User: The target is ribosomal protein S19E (S16A) from Rhodanobacteraceae.

Target sequence: MSNLKQYLQYVRNTNGGATKDHFIDDYDPIGETLWKQLKYHLYVSEDTNGRIYLTDAGNSELDMEDV

Starting antibody Fv, with its heavy chain (HC) and light chain (LC) each numbered sequentially: VH: EVQLQQSGADLVKPGASVKLSCTASGFTFTSYIMHWVKQRPEQGLEWIGRIWTDDGDTKYDPKFQGKATITTDTSSNTAYLQLSSLTSEDTAVYYCASLVFIGGPLEQYWGQGTSVTVSS VL: DIQMTQSPASLSASVGETVTITCRASGNIGRHLAWYQQKQGKSPQLLVYSANHLLDGVPSRFSGSGSGTQYSLKINSLQPEDFGSYYCQHYGEELETFGGGTKLEIK

The predicted pose of the binder on its target:
Amino acid sequence: MSNLKQYLQYVRNTNGGATKDHFIDDYDPIGETLWKQLKYHLYVSEDTNGRIYLTDAGNSELDMEDV
Amino acid sequence: EVQLQQSGADLVKPGASVKLSCTASGFTFTSYIMHWVKQRPEQGLEWIGRIWTDDGDTKYDPKFQGKATITTDTSSNTAYLQLSSLTSEDTAVYYCASLVFIGGPLEQYWGQGTSVTVSS
Amino acid sequence: DIQMTQSPASLSASVGETVTITCRASGNIGRHLAWYQQKQGKSPQLLVYSANHLLDGVPSRFSGSGSGTQYSLKINSLQPEDFGSYYCQHYGEELETFGGGTKLEIK
Repeated sequence: MSNLKQYLQYVRNTNGGATKDHFIDDYDPIGETLWKQLKYHLYVSEDTNGRIYLTDAGNSELDMEDV
Repeated sequence: EVQLQQSGADLVKPGASVKLSCTASGFTFTSYIMHWVKQRPEQGLEWIGRIWTDDGDTKYDPKFQGKATITTDTSSNTAYLQLSSLTSEDTAVYYCASLVFIGGPLEQYWGQGTSVTVSS
Repeated sequence: DIQMTQSPASLSASVGETVTITCRASGNIGRHLAWYQQKQGKSPQLLVYSANHLLDGVPSRFSGSGSGTQYSLKINSLQPEDFGSYYCQHYGEELETFGGGTKLEIK
């Protein structure tokens, strides 16, 4: 599993059970950088309560064929 | 309703500076990305740069390094584009834009564009 | 830095035809590619992100495809309202680059 896919898998596995701050803390000290990269590439969303989800593009990227 | 409202058209002299504004209304969160885009009549779209509104982090296309400065004022939800040492090459329409997911489908917001004309 | 080569630069087609616009990136862009439509005198509008994901409200006659360095936007059954300019864009974290654009004229 690529580095990108493991971060997308985290978001999918939590399925709205985690917040952005949980993600950032779990990947300290680079968590904020990772989150901004995922957001910039339109792979993740955040609801009004700070809960995190994959976008359709995030899910597609995670489901792409492995070798 | 969420809107991006840009400042009015400017007619400016070569060598001067101009500061364009883009005010976001109806946004309910503090962390988003504001992009600036240039369009000359004879050319297509050019990305100038972007700013993260939460920490002010910026990136620029190398062609605009030293030409463009992007800043924000979070108290007024306004992003700014300053263009320095103006030449005829800077005559263009300038757009601000943001792409946002808020617990739903991707939403896009574009300002209406600000025309800058540099004339002697 | 990534350069985007878009083709054709202009295209004339009849209502009901199918057209395809292409973009080639100078290096692998990881499907971080968007397509925009711009009508005369209006702001650009995003149609497609991540190569093949349509925004809500975009007609299903539009479709994006591609991976790696080659990407396409296809418009099936061309309608009069599809006239305008189209741009591809790589949206990389370090730098974003638009293609040169395609002016689509309807006969």

All structures and changes in binding discussed here are computational predictions, unconfirmed by measurement.

What happens with H to I at position 32 of the LC?

Expert: Computed binding goes up. The histidine lies against target H41 and Y43 and hydrogen bonds to Y43, whereas isoleucine keeps only H41. LC E93 also gains contact with H41 while losing its hydrogen bond to target Q37. HC D57 takes over a salt bridge to target K36 from HC D54, which no longer sits near the like-charged target E32. The benefit may come from a nonpolar neighbor for H41 or from this relief of repulsion. This mutant becomes the parent sequence.

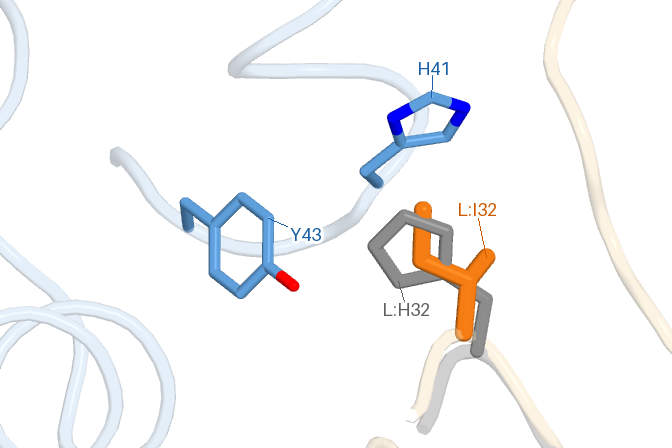
LC H to I at position 32 beside target H41 and Y43, with the old side chain gray, the new one orange and target residues blue. Each close-up shows one of several predicted models, with close polar atoms joined by dashes; the text goes by what most predictions agree on, which may be fewer bonds.

User: What about S to G at position 50 with E to Y at position 93, both in the LC?

Expert: The modelled interface improves. LC S50 only grazes target H41, Y43 and A57, and glycine makes no lasting contact. In CDR-L3, Y93 keeps the glutamate's contacts with target Q37, Y40 and H41, including a backbone hydrogen bond to H41, and also reaches K36. The ring plausibly covers this helix better, though the two mutations cannot be credited separately. Both join the parent sequence.

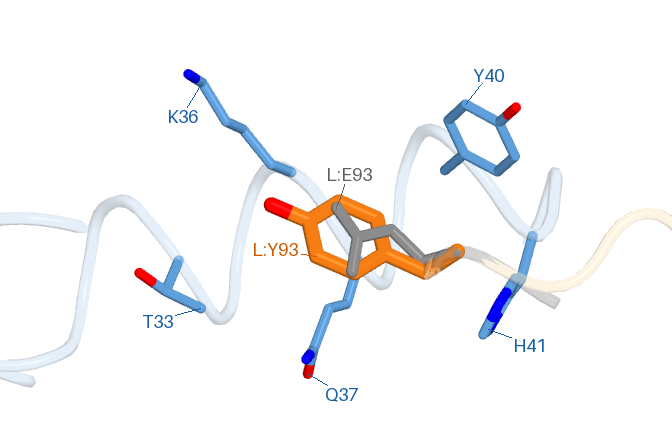
LC E to Y at position 93, with target T33, K36, Q37, Y40 and H41.

User: And G to W at position 92 of the LC?

Expert: It is a poorer predicted binder, so the parent sequence stays. Glycine merely brushes target Y40 and H41, while tryptophan rests against H41. That added contact does not explain the decline; perhaps the loop needs glycine's small size or flexibility.

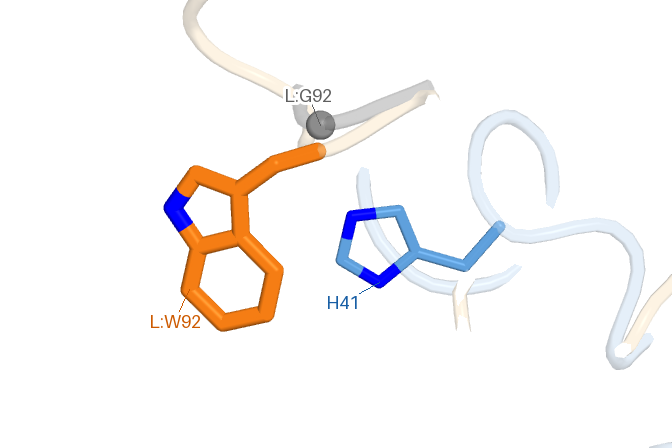
LC G to W at position 92, next to target H41.

User: How does I to V at HC position 33 fare with Y to L at LC position 49?

Expert: Computed binding goes down sharply, and neither is kept. HC V33 still meets target Y40, but LC L49, a framework residue, holds only target L42, where tyrosine also spans A57. HC L99 gains L42 and LC I32 gains target Y43, yet LC Y91 loses L42 and LC H53 loses its hydrogen bond to target S60. Shortening either side chain could loosen the fit.

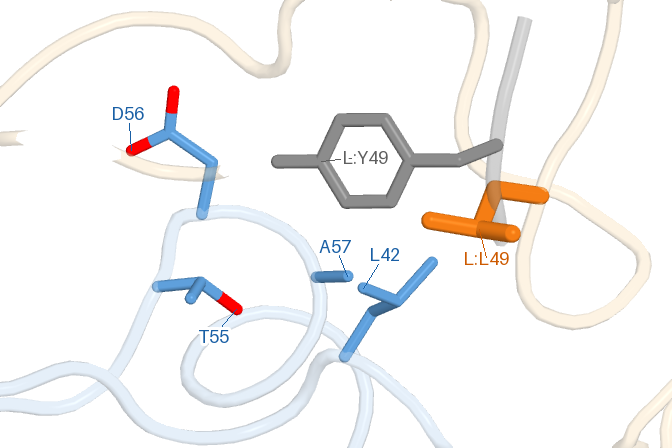
LC Y to L at position 49, with target L42, T55, D56 and A57.

User: What does Y to D at position 93 of the LC do?

Expert: This mutant underperforms in silico and is dropped. Aspartate retains target Y40 and the backbone hydrogen bond to H41, but gives up the packing against K36, Q37 and H41. A short, charged side chain probably covers too little of the helix. The K36 salt bridge also reverts from HC D57 to D54, again near target E32.

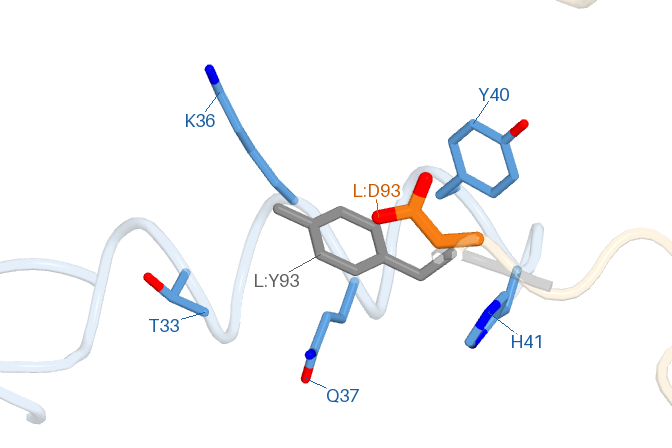
LC Y to D at position 93, with target T33, K36, Q37, Y40 and H41.

User: Suppose W to F at HC position 52 comes with Y to Q at LC position 93?

Expert: The modelled interface deteriorates greatly. HC W52 spans target K36, K39 and Y40, while phenylalanine here reaches only K36. LC Q93 keeps just the backbone hydrogen bond to target H41, and HC L106 loses target L42. Both chains thus cover less of the same helix, which a new hydrogen bond from HC S31 to K39 apparently cannot offset. The parent sequence stands.

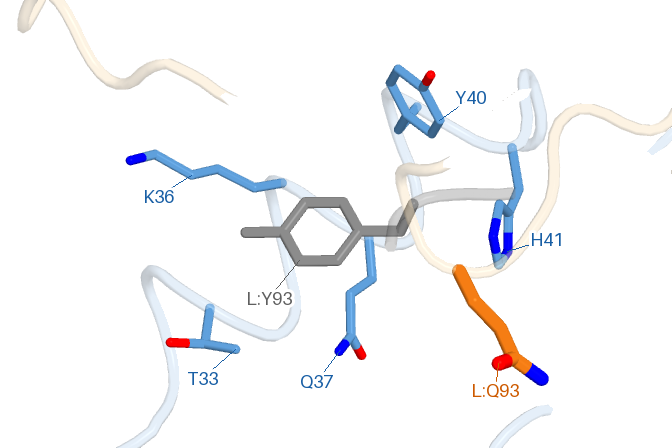
LC Y to Q at position 93, with target T33, K36, Q37, Y40 and H41.

User: What about R to Y at position 31 and I to S at position 32, both in the LC?

Expert: The result is a much poorer predicted binder, and it is set aside. Tyrosine preserves the arginine's contact with target M64 but cannot form its salt bridge to target E61. Serine only skims target H41 and Y43, where isoleucine sits firmly against H41. Further off, HC W52 loses target Y40 and LC Y93 loses target K36. The missing charge, the missing bulk or both could be responsible.

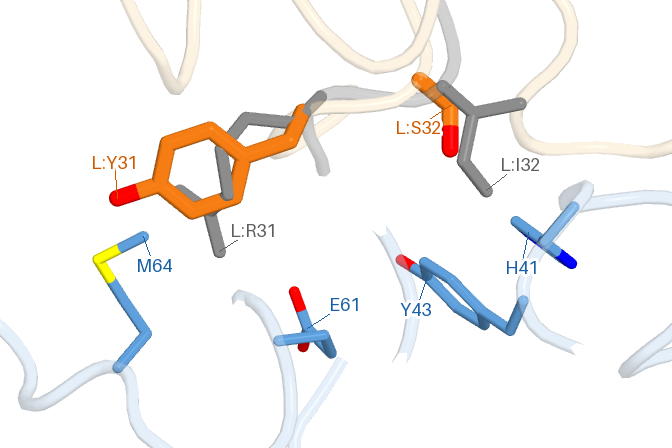
LC R to Y at position 31 and I to S at position 32, with target H41, Y43, E61 and M64.

User: And F to Y at position 101 of the HC?

Expert: Computed binding is about the same, so phenylalanine stays. Both rings lie against target S45 and T55, although tyrosine loses L42. This CDR-H3 site seems to tolerate a hydroxyl without profiting from it.

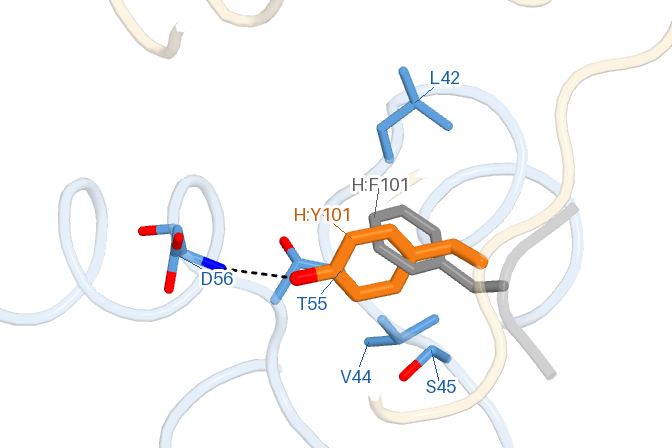
HC F to Y at position 101, with target L42, V44, S45, T55 and D56.

User: How about G to S at position 103 of the HC?

Expert: It performs much like the parent sequence in silico and is not adopted. Glycine makes a backbone-to-backbone hydrogen bond with target E46, whereas serine has only glancing contact with E46 and D47. That bond to the target's strand appears dispensable.

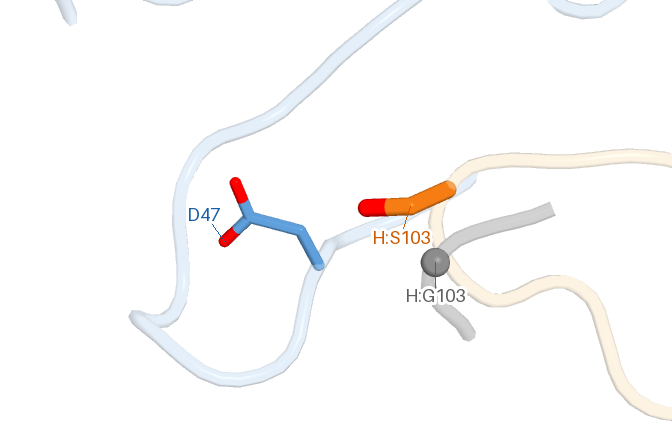
HC G to S at position 103, near target D47.

User: What follows from W to D at HC position 52 plus H to N at LC position 53?

Expert: Computed binding goes down, and both are discarded. HC D52 trades the tryptophan's broad packing for a salt bridge to target K39 and a hydrogen bond to Y40. LC N53 stays against target D56 and A57 but lacks the histidine's hydrogen bond to S60. HC G103 and L106 also lose target E46 and L42, respectively. The new polar bonds, which carry a cost in shedding water, seem not to repay these combined losses.

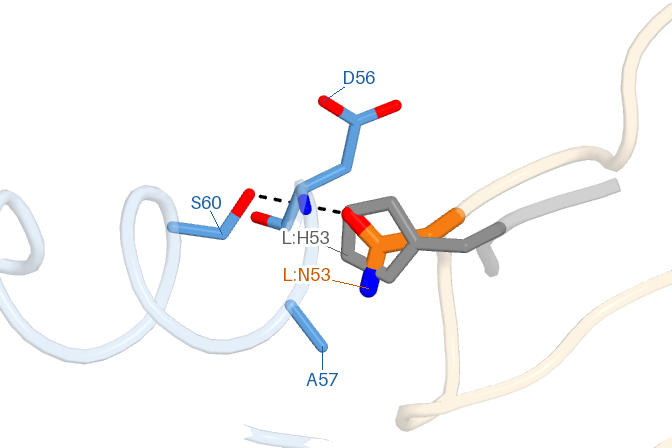
LC H to N at position 53, with target D56, A57 and S60.

User: What happens with Y to I at position 93 of the LC?

Expert: The modelled interface holds about level, and tyrosine remains. Isoleucine reproduces its contacts with target K36, Q37, Y40 and H41, along with the backbone hydrogen bond. This suggests that the site wants hydrophobic bulk, with or without a ring.

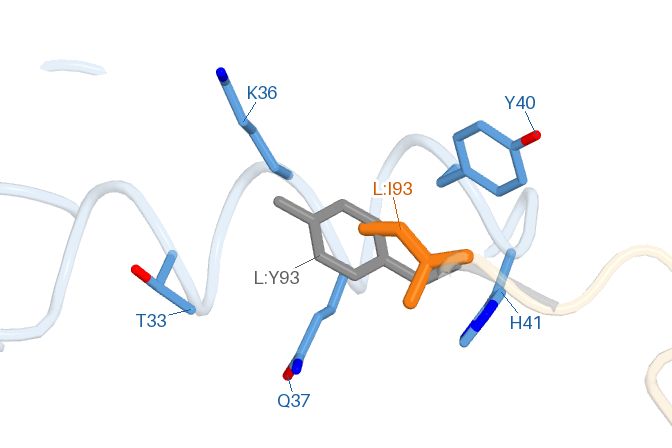
LC Y to I at position 93, with target T33, K36, Q37, Y40 and H41.

User: And S to I at position 31 with R to L at position 50, both in the HC?

Expert: The pair underperforms in silico and is not carried forward. HC I31 loses the serine's backbone hydrogen bond to target K39 and settles against nothing else. HC L50 still contacts target Y40, as arginine does. Although HC Y32 picks up K39 and LC I32 picks up target Y43, the lost bond or the loss of arginine's charge beside the Y40 ring may matter more.

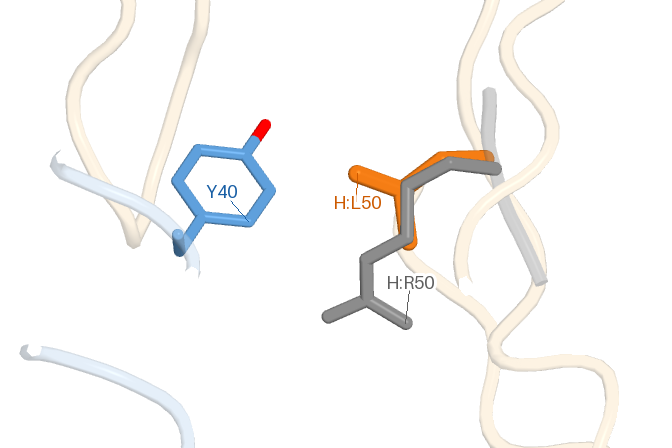
HC R to L at position 50, beside target Y40.

User: What about D to Y at HC position 57 with E to F at LC position 96?

Expert: Computed binding goes down steeply, leaving the parent sequence in place. HC Y57 hardly reaches target K36, so the aspartate's salt bridge is gone. LC F96 loses both the glutamate's hydrogen bond and its packing with target Y40, and HC H35 also parts from Y40. The lysine's charge and the tyrosine's hydroxyl probably prefer acidic partners to rings, though each mutation's share is unknown.

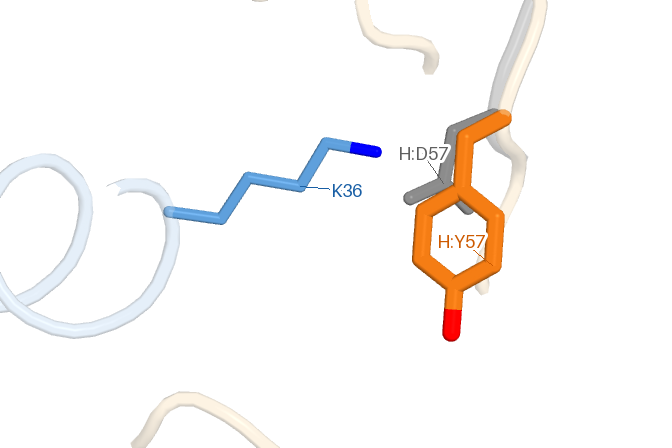
HC D to Y at position 57, near target K36.

User: How does Y to Q at position 93 of the LC fare alone?

Expert: It is a poorer predicted binder and is rejected, though the drop is smaller than when paired with HC F52. Glutamine keeps the backbone hydrogen bond to target H41 but none of the packing, even as LC E94 gains target Y40. HC D54 again replaces D57 at target K36, close to E32. As with aspartate, a polar side chain seems to cover this helix poorly.

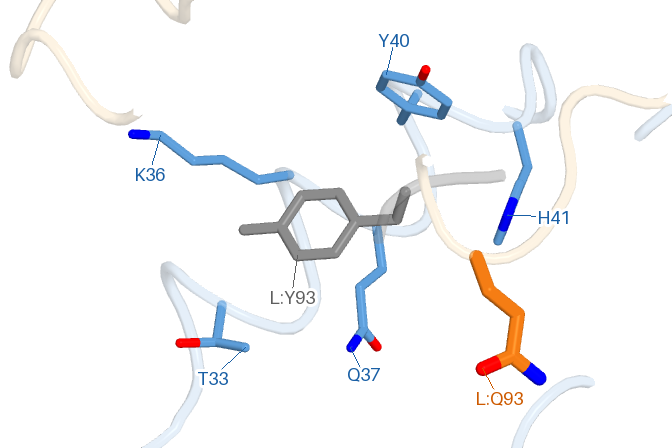
LC Y to Q at position 93, with target T33, K36, Q37, Y40 and H41.

User: And H to Q at position 35 of the HC?

Expert: Computed binding shows no real change, so histidine is retained. Its packing against target Y40 gives way to a hydrogen bond from glutamine to the same residue, apparently an even exchange.

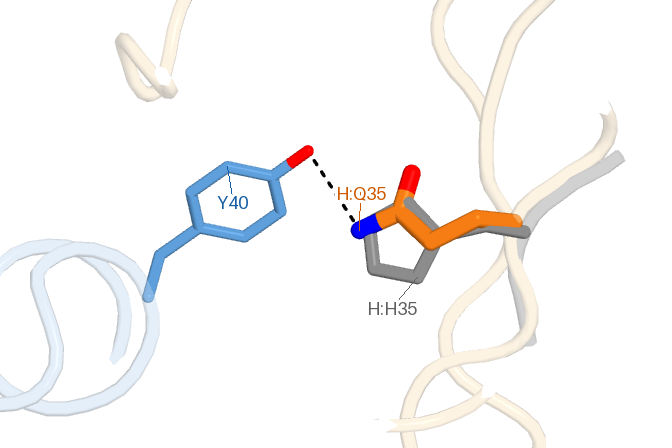
HC H to Q at position 35, beside target Y40.

User: What does S to N at position 31 of the HC do?

Expert: This mutant is a comparable predicted binder, and serine stays. Asparagine hydrogen bonds to target K39 in place of the serine's backbone bond. Either small polar residue seems able to serve that lysine.

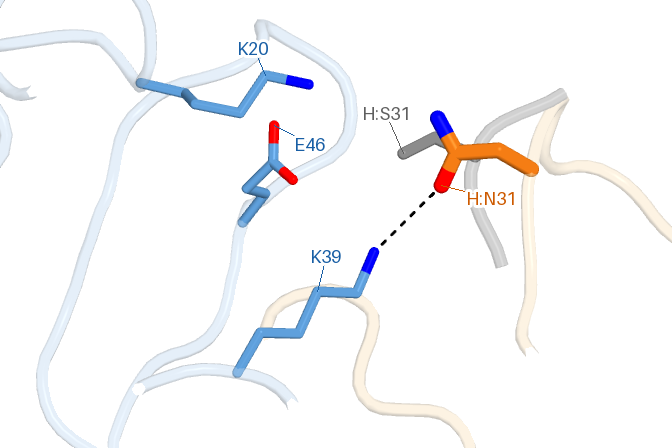
HC S to N at position 31, with target K20, K39 and E46.

User: How about D to R at position 54 of the HC?

Expert: The modelled interface is neither clearly better nor worse, and the mutation is left out. In the parent sequence, HC D54 has no persistent partner on the target. Arginine comes near the like-charged target K20 with little apparent penalty, as might be expected at an exposed edge.

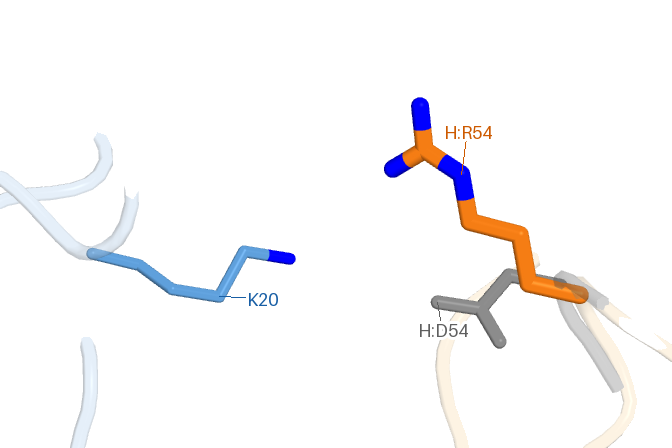
HC D to R at position 54, near target K20.

User: And W to F at position 52 of the HC alone?

Expert: It roughly matches the parent sequence in silico, so tryptophan stays. Phenylalanine loses target K39 but holds K36 and Y40. Alongside LC Q93 it loses Y40 too, which suggests that the smaller ring suffices while LC Y93 supports the same helix.

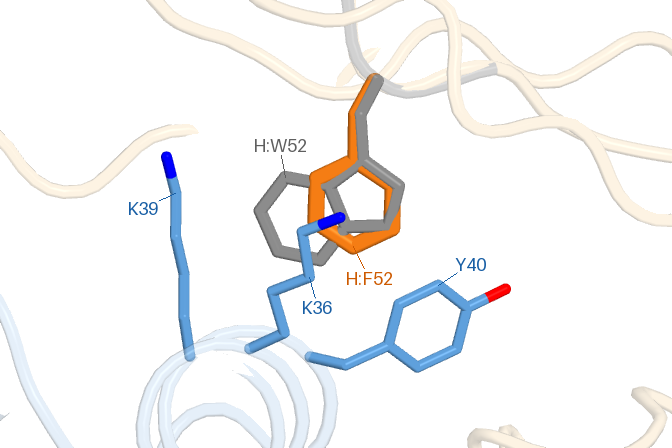
HC W to F at position 52, with target K36, K39 and Y40.

User: Which design is best overall, and what does this target want from a binder?

Expert: The best carries three LC mutations: H to I at position 32, S to G at position 50 and E to Y at position 93. It is a far better predicted binder than the start, with a confidently modelled interface.

Final sequence: VH: EVQLQQSGADLVKPGASVKLSCTASGFTFTSYIMHWVKQRPEQGLEWIGRIWTDDGDTKYDPKFQGKATITTDTSSNTAYLQLSSLTSEDTAVYYCASLVFIGGPLEQYWGQGTSVTVSS VL: DIQMTQSPASLSASVGETVTITCRASGNIGRILAWYQQKQGKSPQLLVYGANHLLDGVPSRFSGSGSGTQYSLKINSLQPEDFGSYYCQHYGYELETFGGGTKLEIK

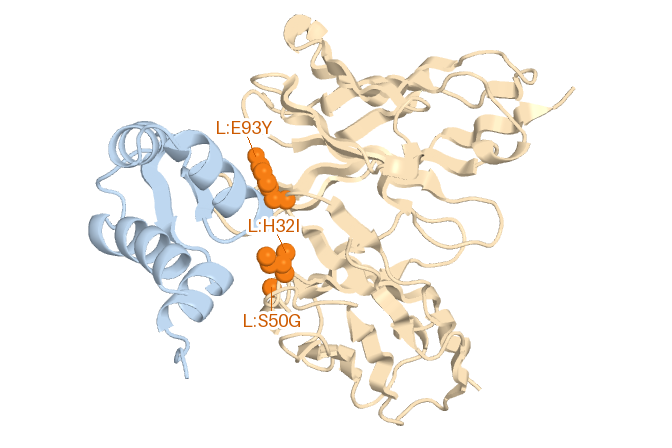
The whole final complex, with the target pale blue, the binder pale orange and side chains that differ from the start as orange spheres.

The predictions favor broad coverage of the target helix from K36 to H41, using a hydrophobic residue such as Y or I at LC 93, isoleucine at LC 32 and an aromatic ring at HC 52. Target Y40 is central, surrounded also by HC I33, H35 and R50 and hydrogen bonded by LC E96. Beside it, target L42 is covered by HC F101 and L106 and by LC Y49 and Y91.

Around this core, the favored design offers HC D55 and D57 to target K36, a small polar residue at HC 31 to K39, LC R31 to E61 and LC H53 to S60. Evidence for these individual contacts is weaker, since their losses come in paired mutants or go untested.

The substitutions tried alone at HC 31, 35, 52, 54, 101 and 103 make little predicted difference. The predictions argue against D or Q at LC 93, tryptophan at LC 92, and combinations that trim the core's side chains or replace its charged partners with aromatic rings.